# Mutating a nanobody against a Fis family regulator

The target was a Fis family transcriptional regulator from Burkholderiaceae.

Target sequence: MSARAARDLSLANHLTFVACKQGAGNPYLLNELIRFVYLTFYVQEAGYGDTALIVYSRAEAALERCMTRAERDGVCQLDADDSPHFEAVLCQADRQIECAPLHYLIEARERLERFARSSRQSPLPSASTVL

Starting nanobody, numbered sequentially along the chain: QVQLVESGGGLVQAGGSLRLSCAASRYTLSTYTMAWFRRAPGKEREFVAAIRVLFRKTYYADSVKGRFTISRDHAKNTVSLQMNSLRPEDTAVYYCAIGNVAVPYYEDEDYDYWGQGTRVTVSA

The predicted pose of the binder on its target:
């Protein structure tokens, strides 16, 4: 990936988060934030990352709460207390953009598309263990 | 691009039921919302129902809540709209749509891909 492309991807991820954090979000940006979290997780599963699974799970839970609120009130804004989870994922993603081979990023996108067509509730491994 | 194919329209008497299906081919989408809209003769297209792939949330217009049920068959990659207790005012062309949105837009211009539509006629 070119240095320009890497910088543009990193900037897009950070701006999407800031928009959703500061009340400038919308349903498209919220969807992009969801995709970002799951893509970062898939690249980490491929061997490029060391962020604890609980961080991804907390980001996912924060997104679900935000989506539920957006459904009722039309507001696509994250809770301020959830910011650290997304900041950790952003740091992980920036390291992946710098260090991971491009084909792993492509494969993560393809894997997320397969998830979307599957019966699974979440890309994360602990989604099915709740009783 | 993404191709959407609706089926299951037809003529039914008031109080009857009908089941619409929408099949999506070829994906470039990973997380998305599928929606049903309808256009009655002489009216603008209006939102009916939506389902979000992630977390499987469902959404309904007030006019159809309790009568219509949206569901997804993940194995066939189809979305269905079960329409019960049909009324003459439900007569419309029904369209399937897909958008890259985490929650549904209720305006039709905000969806990226549309089907050709299937006609539903409810006789008195």
């Amino acid at each position: 990936m070119s240095a320009r492309a890497a910088r543009d991807l990193s900037l897009a991820n950070h701006l999407t988060f800031v928009a959703c954090k500061q009340g400038a979000g919308n349903p498209y940006l919220l969807n992009e934030l969801i995709r970002f979290v799951y893509l970062t997780f898939y690249v980490q599963e491929a061997g490029y990352g060391d962020t604890a699974l609980i961080v991804y799970s907390r980001a996912e839970a924060a997104l679900e709460r935000c989506m539920t609120r957006a459904e009722r009130d039309g507001v696509c804004q994250l809770d301020a207390d959830d910011s650290p989870h997304f900041e950790a994922v952003l740091c992980q993603a920036d390291r992946q953009i710098e260090c991971a081979p491009l084909h792993y990023l492509i494969e993560a996108r393809e894997r997320l598309e397969r998830f979307a067509r599957s019966s699974r509730q979440s890309p994360l491994p602990s989604a099915s263990t709740v009783l | 691009q993404v191709q959407l194919v609706e089926s299951g329209g037809g003529l039914v008497q008031a109080g009857g039921s009908l089941r619409l299906s929408c099949a999506a081919s070829r994906y470039t989408l990973s997380t998305y919302t599928m929606a049903w809209f309808r256009r009655a003769p002489g009216k603008e297209r209006e939102f009916v129902a939506a389902i979000r792939v992630l977390f499987r949330k469902t959404y309904y217009a007030d006019s159809v809540k309790g009568r219509f049920t949206i569901s997804r068959d993940h194995a066939k990659n189809t979305v269905s709209l079960q329409m019960n207790s049909l009324r003459p005012e439900d007569t419309a062309v029904y369209y399937c749509a897909i958008g890259n949105v985490a929650v549904p837009y209720y305006e039709d211009e905000d969806y990226d891909y549309w089907g050709q539509g299937t006609r539903v006629t409810v006789s008195a």

Nothing was measured in a lab: the structures and the effects of the mutations were all computed predictions.

## 1. Valine 101 to threonine, alanine 102 to valine

The first candidate changed neighbors in the binder's CDR3 loop. Val101 rested against the target's Pro27 and Tyr28. Ala102 lay against target Leu30 and Asn31, its backbone hydrogen-bonded to that of Pro27.

Computed binding went down sharply, and the starting design remained the running best. The nanobody could not be placed reliably, so no contacts explained the loss. One possibility is that a branched side chain crowded the close backbone approach at position 102.

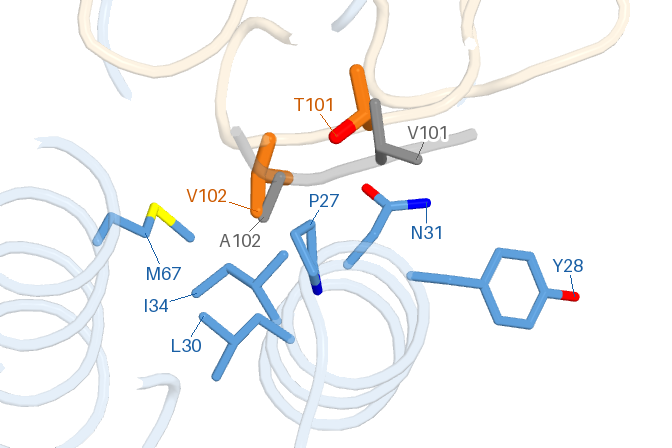
Alanine 102 to valine and valine 101 to threonine, with old side chains in gray, new ones in orange, and target residues including Pro27, Tyr28, Leu30 and Asn31 in blue. These views use one predicted model apiece and draw its polar contacts as dashes; only those that persist from model to model count as bonds in the text.

## 2. Phenylalanine 55 to histidine, aspartate 110 to tyrosine

In CDR2, Phe55 lay along a target helix, touching Glu60, Glu64 and Met67. In CDR3, the backbone of Asp110 hydrogen-bonded to target Tyr28.

The calculation disfavored the pair, and it was dropped. His55 hydrogen-bonded to both glutamates and to target Gln121 but left Met67, while Tyr110 kept the backbone bond and added packing. The new polar contacts, which compete with water, may not have repaid the lost hydrophobic one.

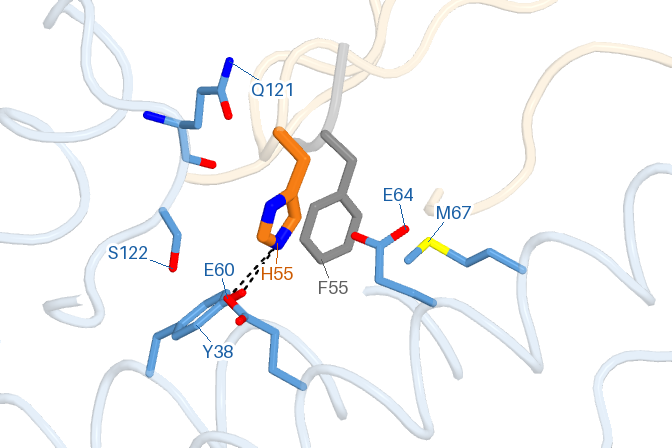
Phenylalanine 55 to histidine, near target Glu60, Glu64, Met67 and Gln121.

## 3. Threonine 31 to phenylalanine, valine 101 to threonine

The binder's Thr31, in CDR1, hydrogen-bonded to the target's Asn31 through both backbone and side chain, and touched Arg35. Val101 sat against target Pro27 and Tyr28.

Computed binding went up, making this candidate the running best. Phe31 kept the backbone bond and reached target Ile34, Arg35, Tyr38, Leu112, Phe115 and Ala116. Thr101 only grazed the target, though its neighbor Asn100 gained a hydrogen bond to target Asn31. An aromatic ring covering a largely hydrophobic patch is a plausible explanation, but the two mutations were not tested separately.

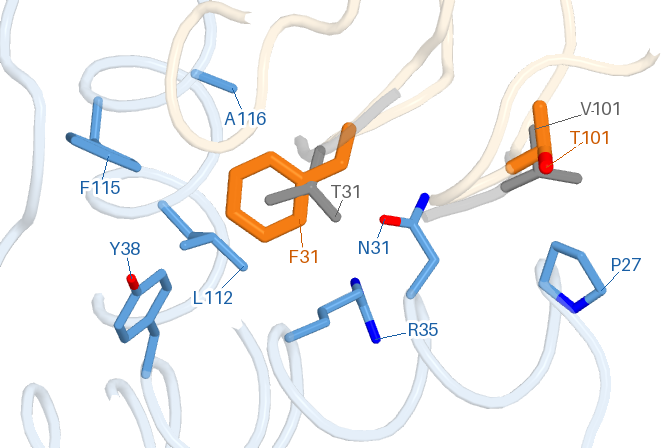
Threonine 31 to phenylalanine and valine 101 to threonine, with target Pro27, Asn31, Arg35, Tyr38, Leu112 and Phe115.

## 4. Arginine 52 to isoleucine, leucine 54 to isoleucine

In CDR2 of the new running best, Arg52 formed a salt bridge with target Glu71, and Leu54 touched target Ile34 and Met67.

This candidate was strongly disfavored and set aside. It gave no trustworthy model of the complex, leaving the cause uncertain. Isoleucine cannot replace arginine's charge, and at position 54 it branches closer to the backbone than leucine; either difference could have mattered.

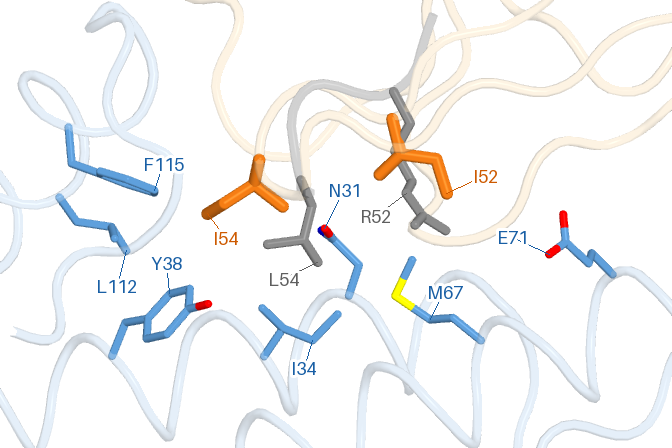
Leucine 54 and arginine 52 to isoleucine, with target Ile34, Tyr38, Met67 and Glu71.

## 5. Leucine 29 to serine, tyrosine 105 to serine

Leu29, in CDR1, had no consistent contact with the target. Tyr105, in CDR3, leaned on target Pro27.

Computed binding fell, so neither serine was kept. Ser29 just brushed target Glu113, and Ser105 made no lasting contact. Aromatic rings pack well against proline, so losing the tyrosine probably cost something. Leu29 may also have supported its own loop from within.

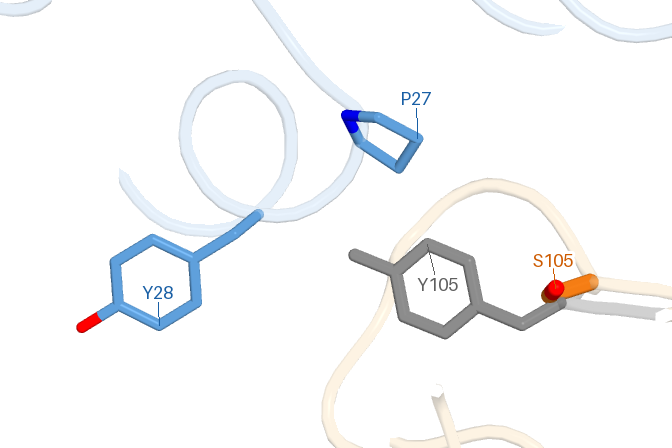
Tyrosine 105 to serine, beside target Pro27 and Tyr28.

## 6. Phenylalanine 31 to threonine, asparagine 100 to leucine

Phe31, here returned to its original identity, covered the patch around target Tyr38 and Phe115. In CDR3, Asn100 touched target Tyr28 and hydrogen-bonded to Asn31 and Glu32.

The result was a large drop in computed binding, and the running best stood. No dependable placement emerged. The candidate gave up both a broad hydrophobic surface and a hydrogen-bonding amide, and their shares of the loss could not be separated.

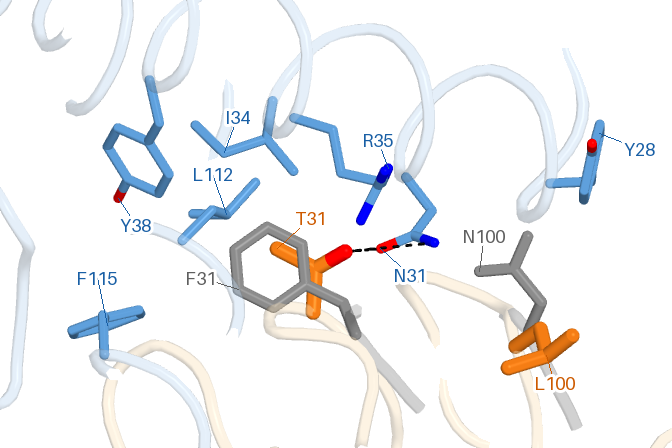
Phenylalanine 31 to threonine and asparagine 100 to leucine, with target Tyr28, Asn31, Tyr38 and Phe115.

## 7. Asparagine 100 to isoleucine, threonine 101 to valine

This candidate made two polar CDR3 residues hydrophobic. Asn100 held its bonds to target Asn31 and Glu32, while Thr101 lightly touched target Pro27 and Asn31.

The calculation disfavored the change, which was not carried forward. Val101 settled against Pro27, but Ile100 only skimmed target Tyr28. The missing hydrogen bonds are the likeliest cause, since a hydrocarbon side chain cannot make them.

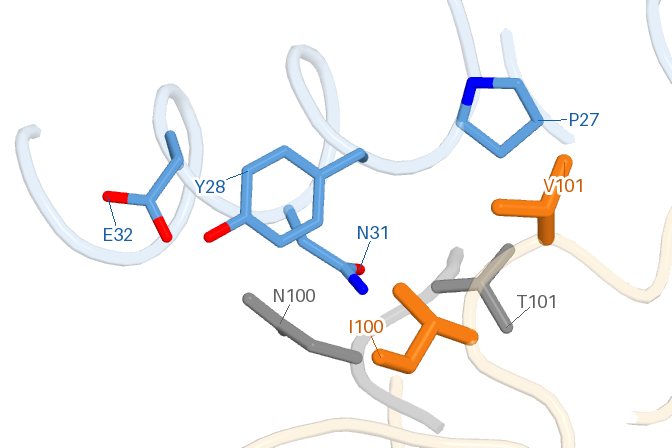
Asparagine 100 to isoleucine and threonine 101 to valine, facing target Pro27, Tyr28, Asn31 and Glu32.

## 8. Leucine 29 to arginine, alanine 102 to leucine

Leu29 lacked a steady partner on the target. Ala102 nestled against target Leu30, Asn31 and Met67, with its backbone bond to Pro27.

Computed binding went down, and the candidate was discarded. Arg29 found no partner either. Leu102 still touched Asn31 and Met67, but lost Leu30 and the backbone bond, suggesting that extra bulk held the loop away from the target.

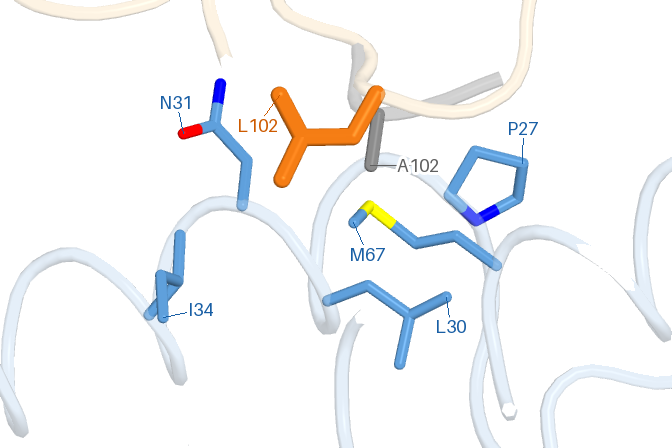
Alanine 102 to leucine, among target Pro27, Leu30, Asn31 and Met67.

## 9. Leucine 29 to serine, phenylalanine 55 to glycine

Both mutations shrank a hydrophobic residue: Leu29, which made no regular target contact, and Phe55, which covered target Glu60, Glu64 and Met67.

The pair was heavily disfavored, leaving the running best unchanged. Gly55 merely grazed target Gln121, and Ser29 grazed Arg35. Binder Leu54 shifted from target Met67 to Phe115, and binder Ser30 lost its hydrogen bond to Arg35. Removing the ring probably uncovered the helix, though a disturbed CDR1 could have contributed.

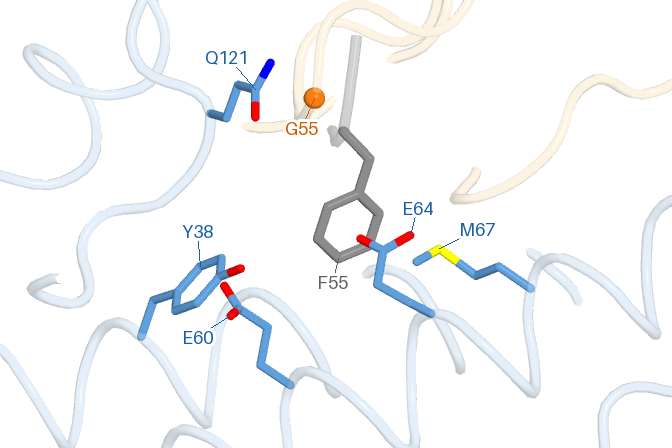
Phenylalanine 55 to glycine, with target Glu60, Glu64, Met67 and Gln121.

## 10. Valine 53 to isoleucine, phenylalanine 55 to tyrosine

These CDR2 mutations added a carbon to Val53, which touched target Ala116, and a hydroxyl to Phe55, which lay on target Glu60, Glu64 and Met67.

Computed binding dropped steeply, and both were rejected. The modelled complex was too uncertain to show why. The loop may have fitted too snugly to accept even small additions.

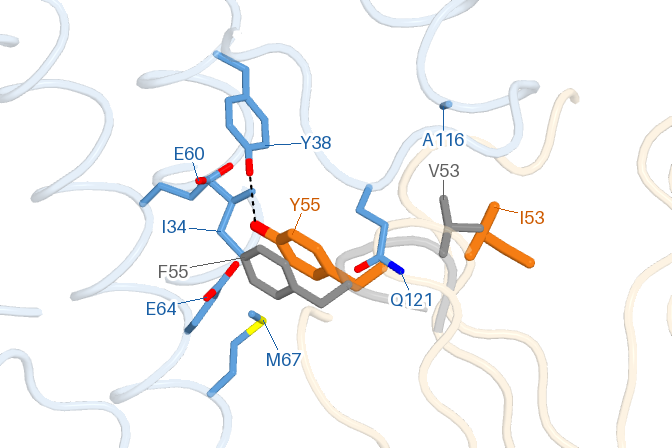
Phenylalanine 55 to tyrosine and valine 53 to isoleucine, near target Glu60, Glu64, Met67 and Ala116.

## 11. Leucine 54 to serine, valine 103 to tyrosine

Leu54 contacted target Ile34 and Met67. In CDR3, Val103 sat among target Pro27, Ala70 and Glu71.

The calculation favored the running best over this candidate. Tyr103 kept valine's partners and added target Leu30, whereas Ser54 barely reached target Phe115. Binder Arg52 also lost its salt bridge to Glu71. Lost hydrophobic packing at position 54 may have outweighed anything the tyrosine added, or the tyrosine may itself have fitted poorly.

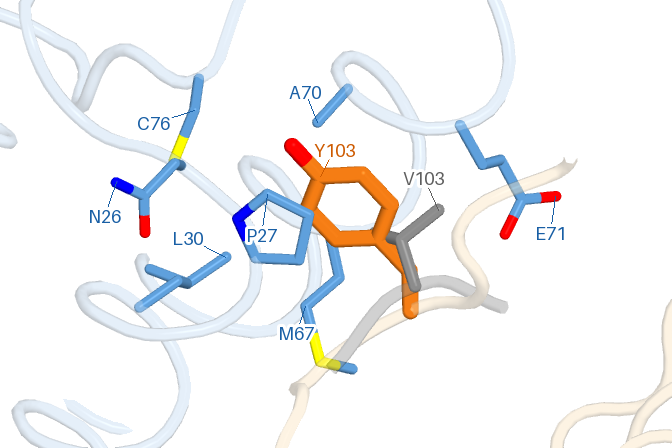
Valine 103 to tyrosine, with target Pro27, Leu30, Ala70 and Glu71.

## 12. Tyrosine 27 to glutamate, valine 103 to tyrosine

The same mutation of Val103, beside target Pro27, Ala70 and Glu71, now came with a change at the binder's Tyr27, a CDR1 residue without stable target contact.

Again computed binding went down, and nothing was kept. Tyr103 made the same contacts as in candidate 11, and Glu27 faintly touched target Arg117. Two losses sharing this tyrosine hint that it suited the site less well than valine, although the contacts did not reveal why.

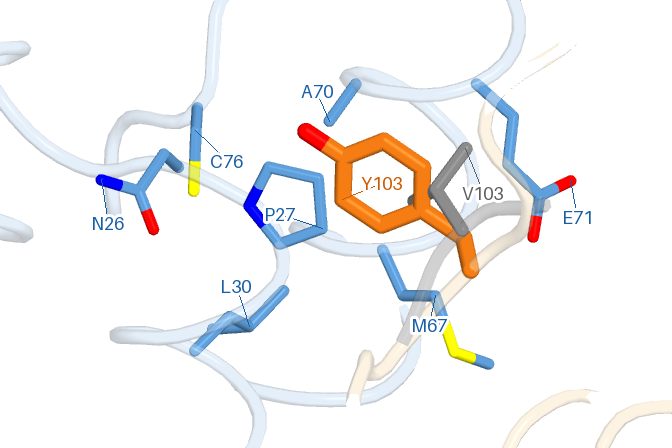
Valine 103 to tyrosine, surrounded by target Pro27, Leu30, Met67, Ala70 and Glu71.

## 13. Lysine 57 to histidine, tyrosine 59 to tryptophan

Both CDR2 residues engaged target Glu71, Lys57 through a salt bridge and Tyr59 through a hydrogen bond.

Computed binding fell a long way, and the running best held. His57 touched target Met67 instead, and Trp59 lay against Glu71 without bonding to it. Binder Arg52 lost its salt bridge there too. Stripping this glutamate of its polar partners probably accounts for much of the fall.

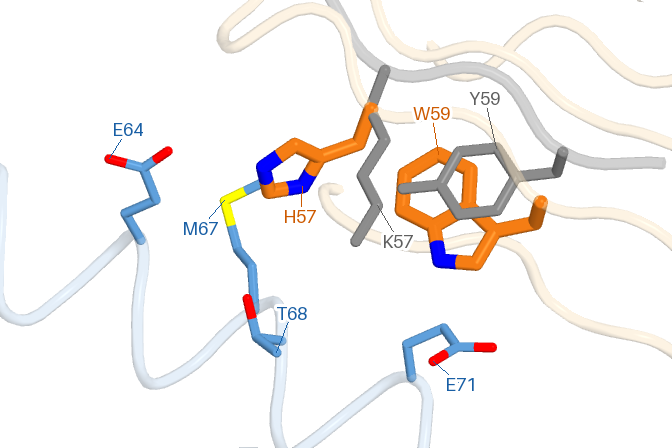
Lysine 57 to histidine and tyrosine 59 to tryptophan, opposite target Glu64, Met67, Thr68 and Glu71.

## 14. Alanine 102 to valine, tyrosine 105 to serine

These CDR3 residues shared target Pro27: Ala102 bonded to its backbone, and Tyr105 rested against it.

The combination was disfavored and left behind. Val102 still touched target Leu30, Asn31 and Met67, but the backbone bond disappeared, and Ser105 had no steady contact. Losing hold of Pro27 is the likely reason, echoing candidates 5 and 8.

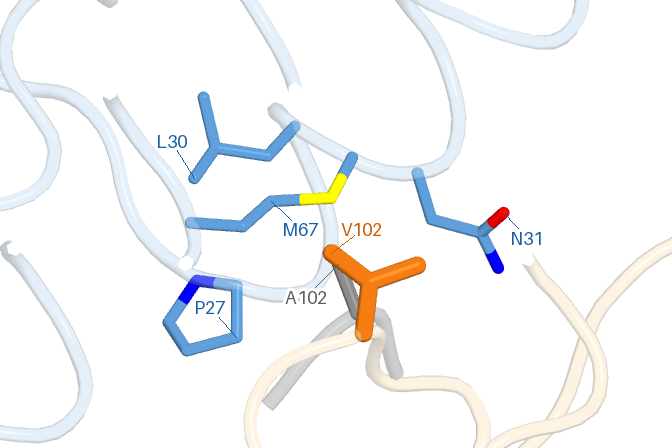
Alanine 102 to valine, next to target Pro27, Leu30, Asn31 and Met67.

## 15. Serine 30 to asparagine, lysine 57 to arginine

Ser30, in CDR1, hydrogen-bonded to target Arg35. Lys57 lay against target Glu71 and paired with its charge.

The calculation favored this candidate, which became the running best. Arg57 formed salt bridges with both target Glu64 and Glu71, hydrogen-bonded to Thr68 and lay across Met67. Asn30 lost the serine's bond and made only glancing contacts, while binder Arg52 traded Glu71 for target Asn31. Arginine's broad, charged tip plausibly spanned the acidic helix better than lysine could, though a contribution from Asn30 cannot be excluded.

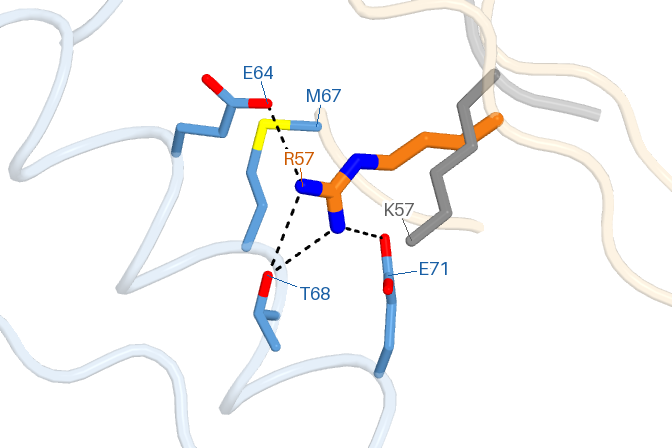
Lysine 57 to arginine, with target Glu64, Met67, Thr68 and Glu71.

## 16. Arginine 56 to glycine, proline 104 to valine

In the updated running best, CDR2's Arg56 rested on Gln121 in a target loop. Pro104, in CDR3, had no persistent target contact.

Computed binding plunged, so neither mutation stayed. Gly56 scarcely touched Gln121. Val104 gained packing and a backbone hydrogen bond with target Glu71, but binder Arg57 lost its salt bridge there, and binder Arg52 and Asn100 lost their bonds to target Asn31. Adding glycine and removing proline both free up the backbone, which may have unsettled the loops.

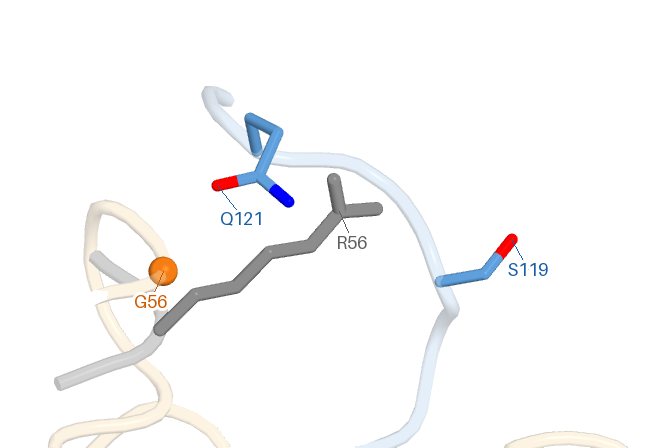
Arginine 56 to glycine, beside target Ser119 and Gln121.

## 17. Phenylalanine 55 to leucine, proline 104 to valine

Phe55 still covered target Glu60, Glu64 and Met67, and Pro104 had no regular partner on the target.

This pair was strongly disfavored and went no further. Leu55 kept the glutamates and gained a backbone bond with target Gln121, but lost Met67, as histidine and glycine had. Val104 again bonded to target Glu71. The missing ring, the missing proline or both could have been responsible.

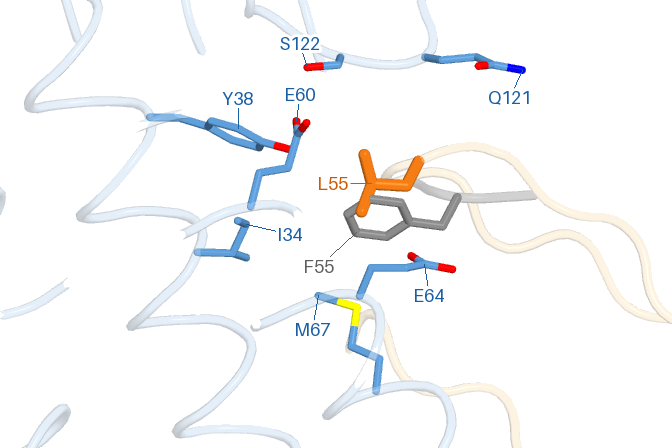
Phenylalanine 55 to leucine, near target Glu60, Glu64, Met67 and Gln121.

## 18. Asparagine 100 to leucine, tyrosine 105 to glutamine

Asn100 touched target Tyr28 and hydrogen-bonded to Asn31 and Glu32, while Tyr105 leaned on target Pro27.

Computed binding declined, and the running best was retained. Both new side chains made only faint contact, and binder Arg57 lost its links to target Glu64 and Thr68. As in candidate 7, a hydrophobic residue at position 100 seemed a poor match for polar partners, though the lost tyrosine may also have counted.

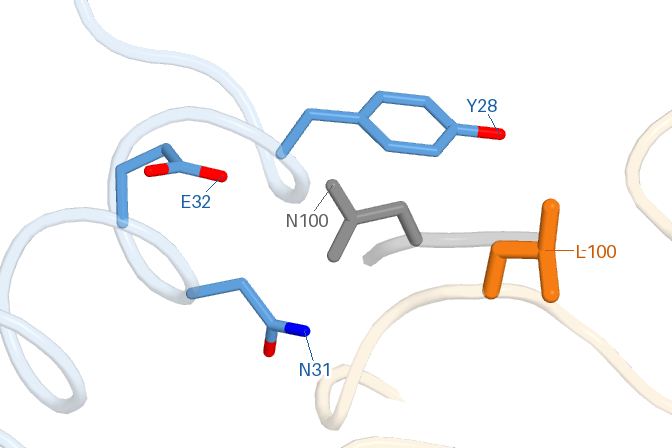
Asparagine 100 to leucine, facing target Tyr28, Asn31 and Glu32.

## What this target wants from a binder

Candidate 15 was the best overall. It carried threonine 31 to phenylalanine and valine 101 to threonine from candidate 3, plus serine 30 to asparagine and lysine 57 to arginine. Its computed binding was far above that of the starting design, and its interface was predicted with moderate confidence.

Final sequence: QVQLVESGGGLVQAGGSLRLSCAASRYTLNFYTMAWFRRAPGKEREFVAAIRVLFRRTYYADSVKGRFTISRDHAKNTVSLQMNSLRPEDTAVYYCAIGNTAVPYYEDEDYDYWGQGTRVTVSA

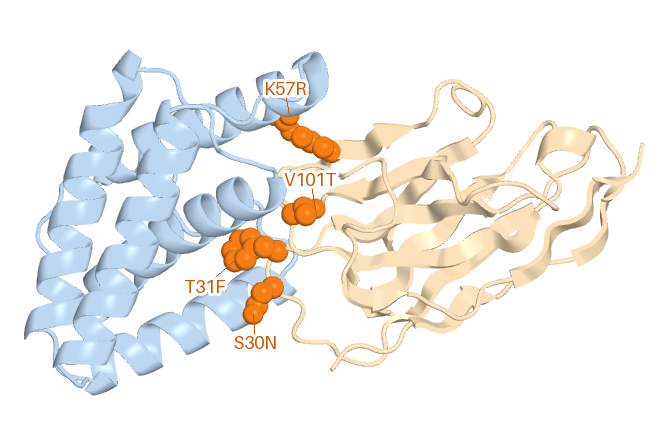
The final complex, with the target in pale blue, the binder in pale orange, and side chains that differ from the start as orange spheres.

Because mutations came in pairs, the preferences of single positions are inferences. The predictions favor a hydrophobic center, with binder Phe31 and Leu54 on the patch around target Tyr38 and Phe115, and binder Phe55 reaching target Met67. Beside it, they favor positive charge and hydrogen-bond donors facing the acidic helix: Arg57 spanning target Glu64 and Glu71, and Tyr59 bonding to Glu71.

In CDR3, the calculation favors a polar Asn100 for target Asn31 and Glu32, a small Ala102 that lets the backbone meet target Pro27, and a compact Val103 and aromatic Tyr105 against that same proline.

The changes it disfavored included every replacement tried for Phe55, hydrophobic residues at 100, extra bulk at 102 or 103, and the loss of Leu54, Pro104 or Tyr105. Several of those candidates gained contacts while computed binding went down, so a new contact is best weighed against what it displaces.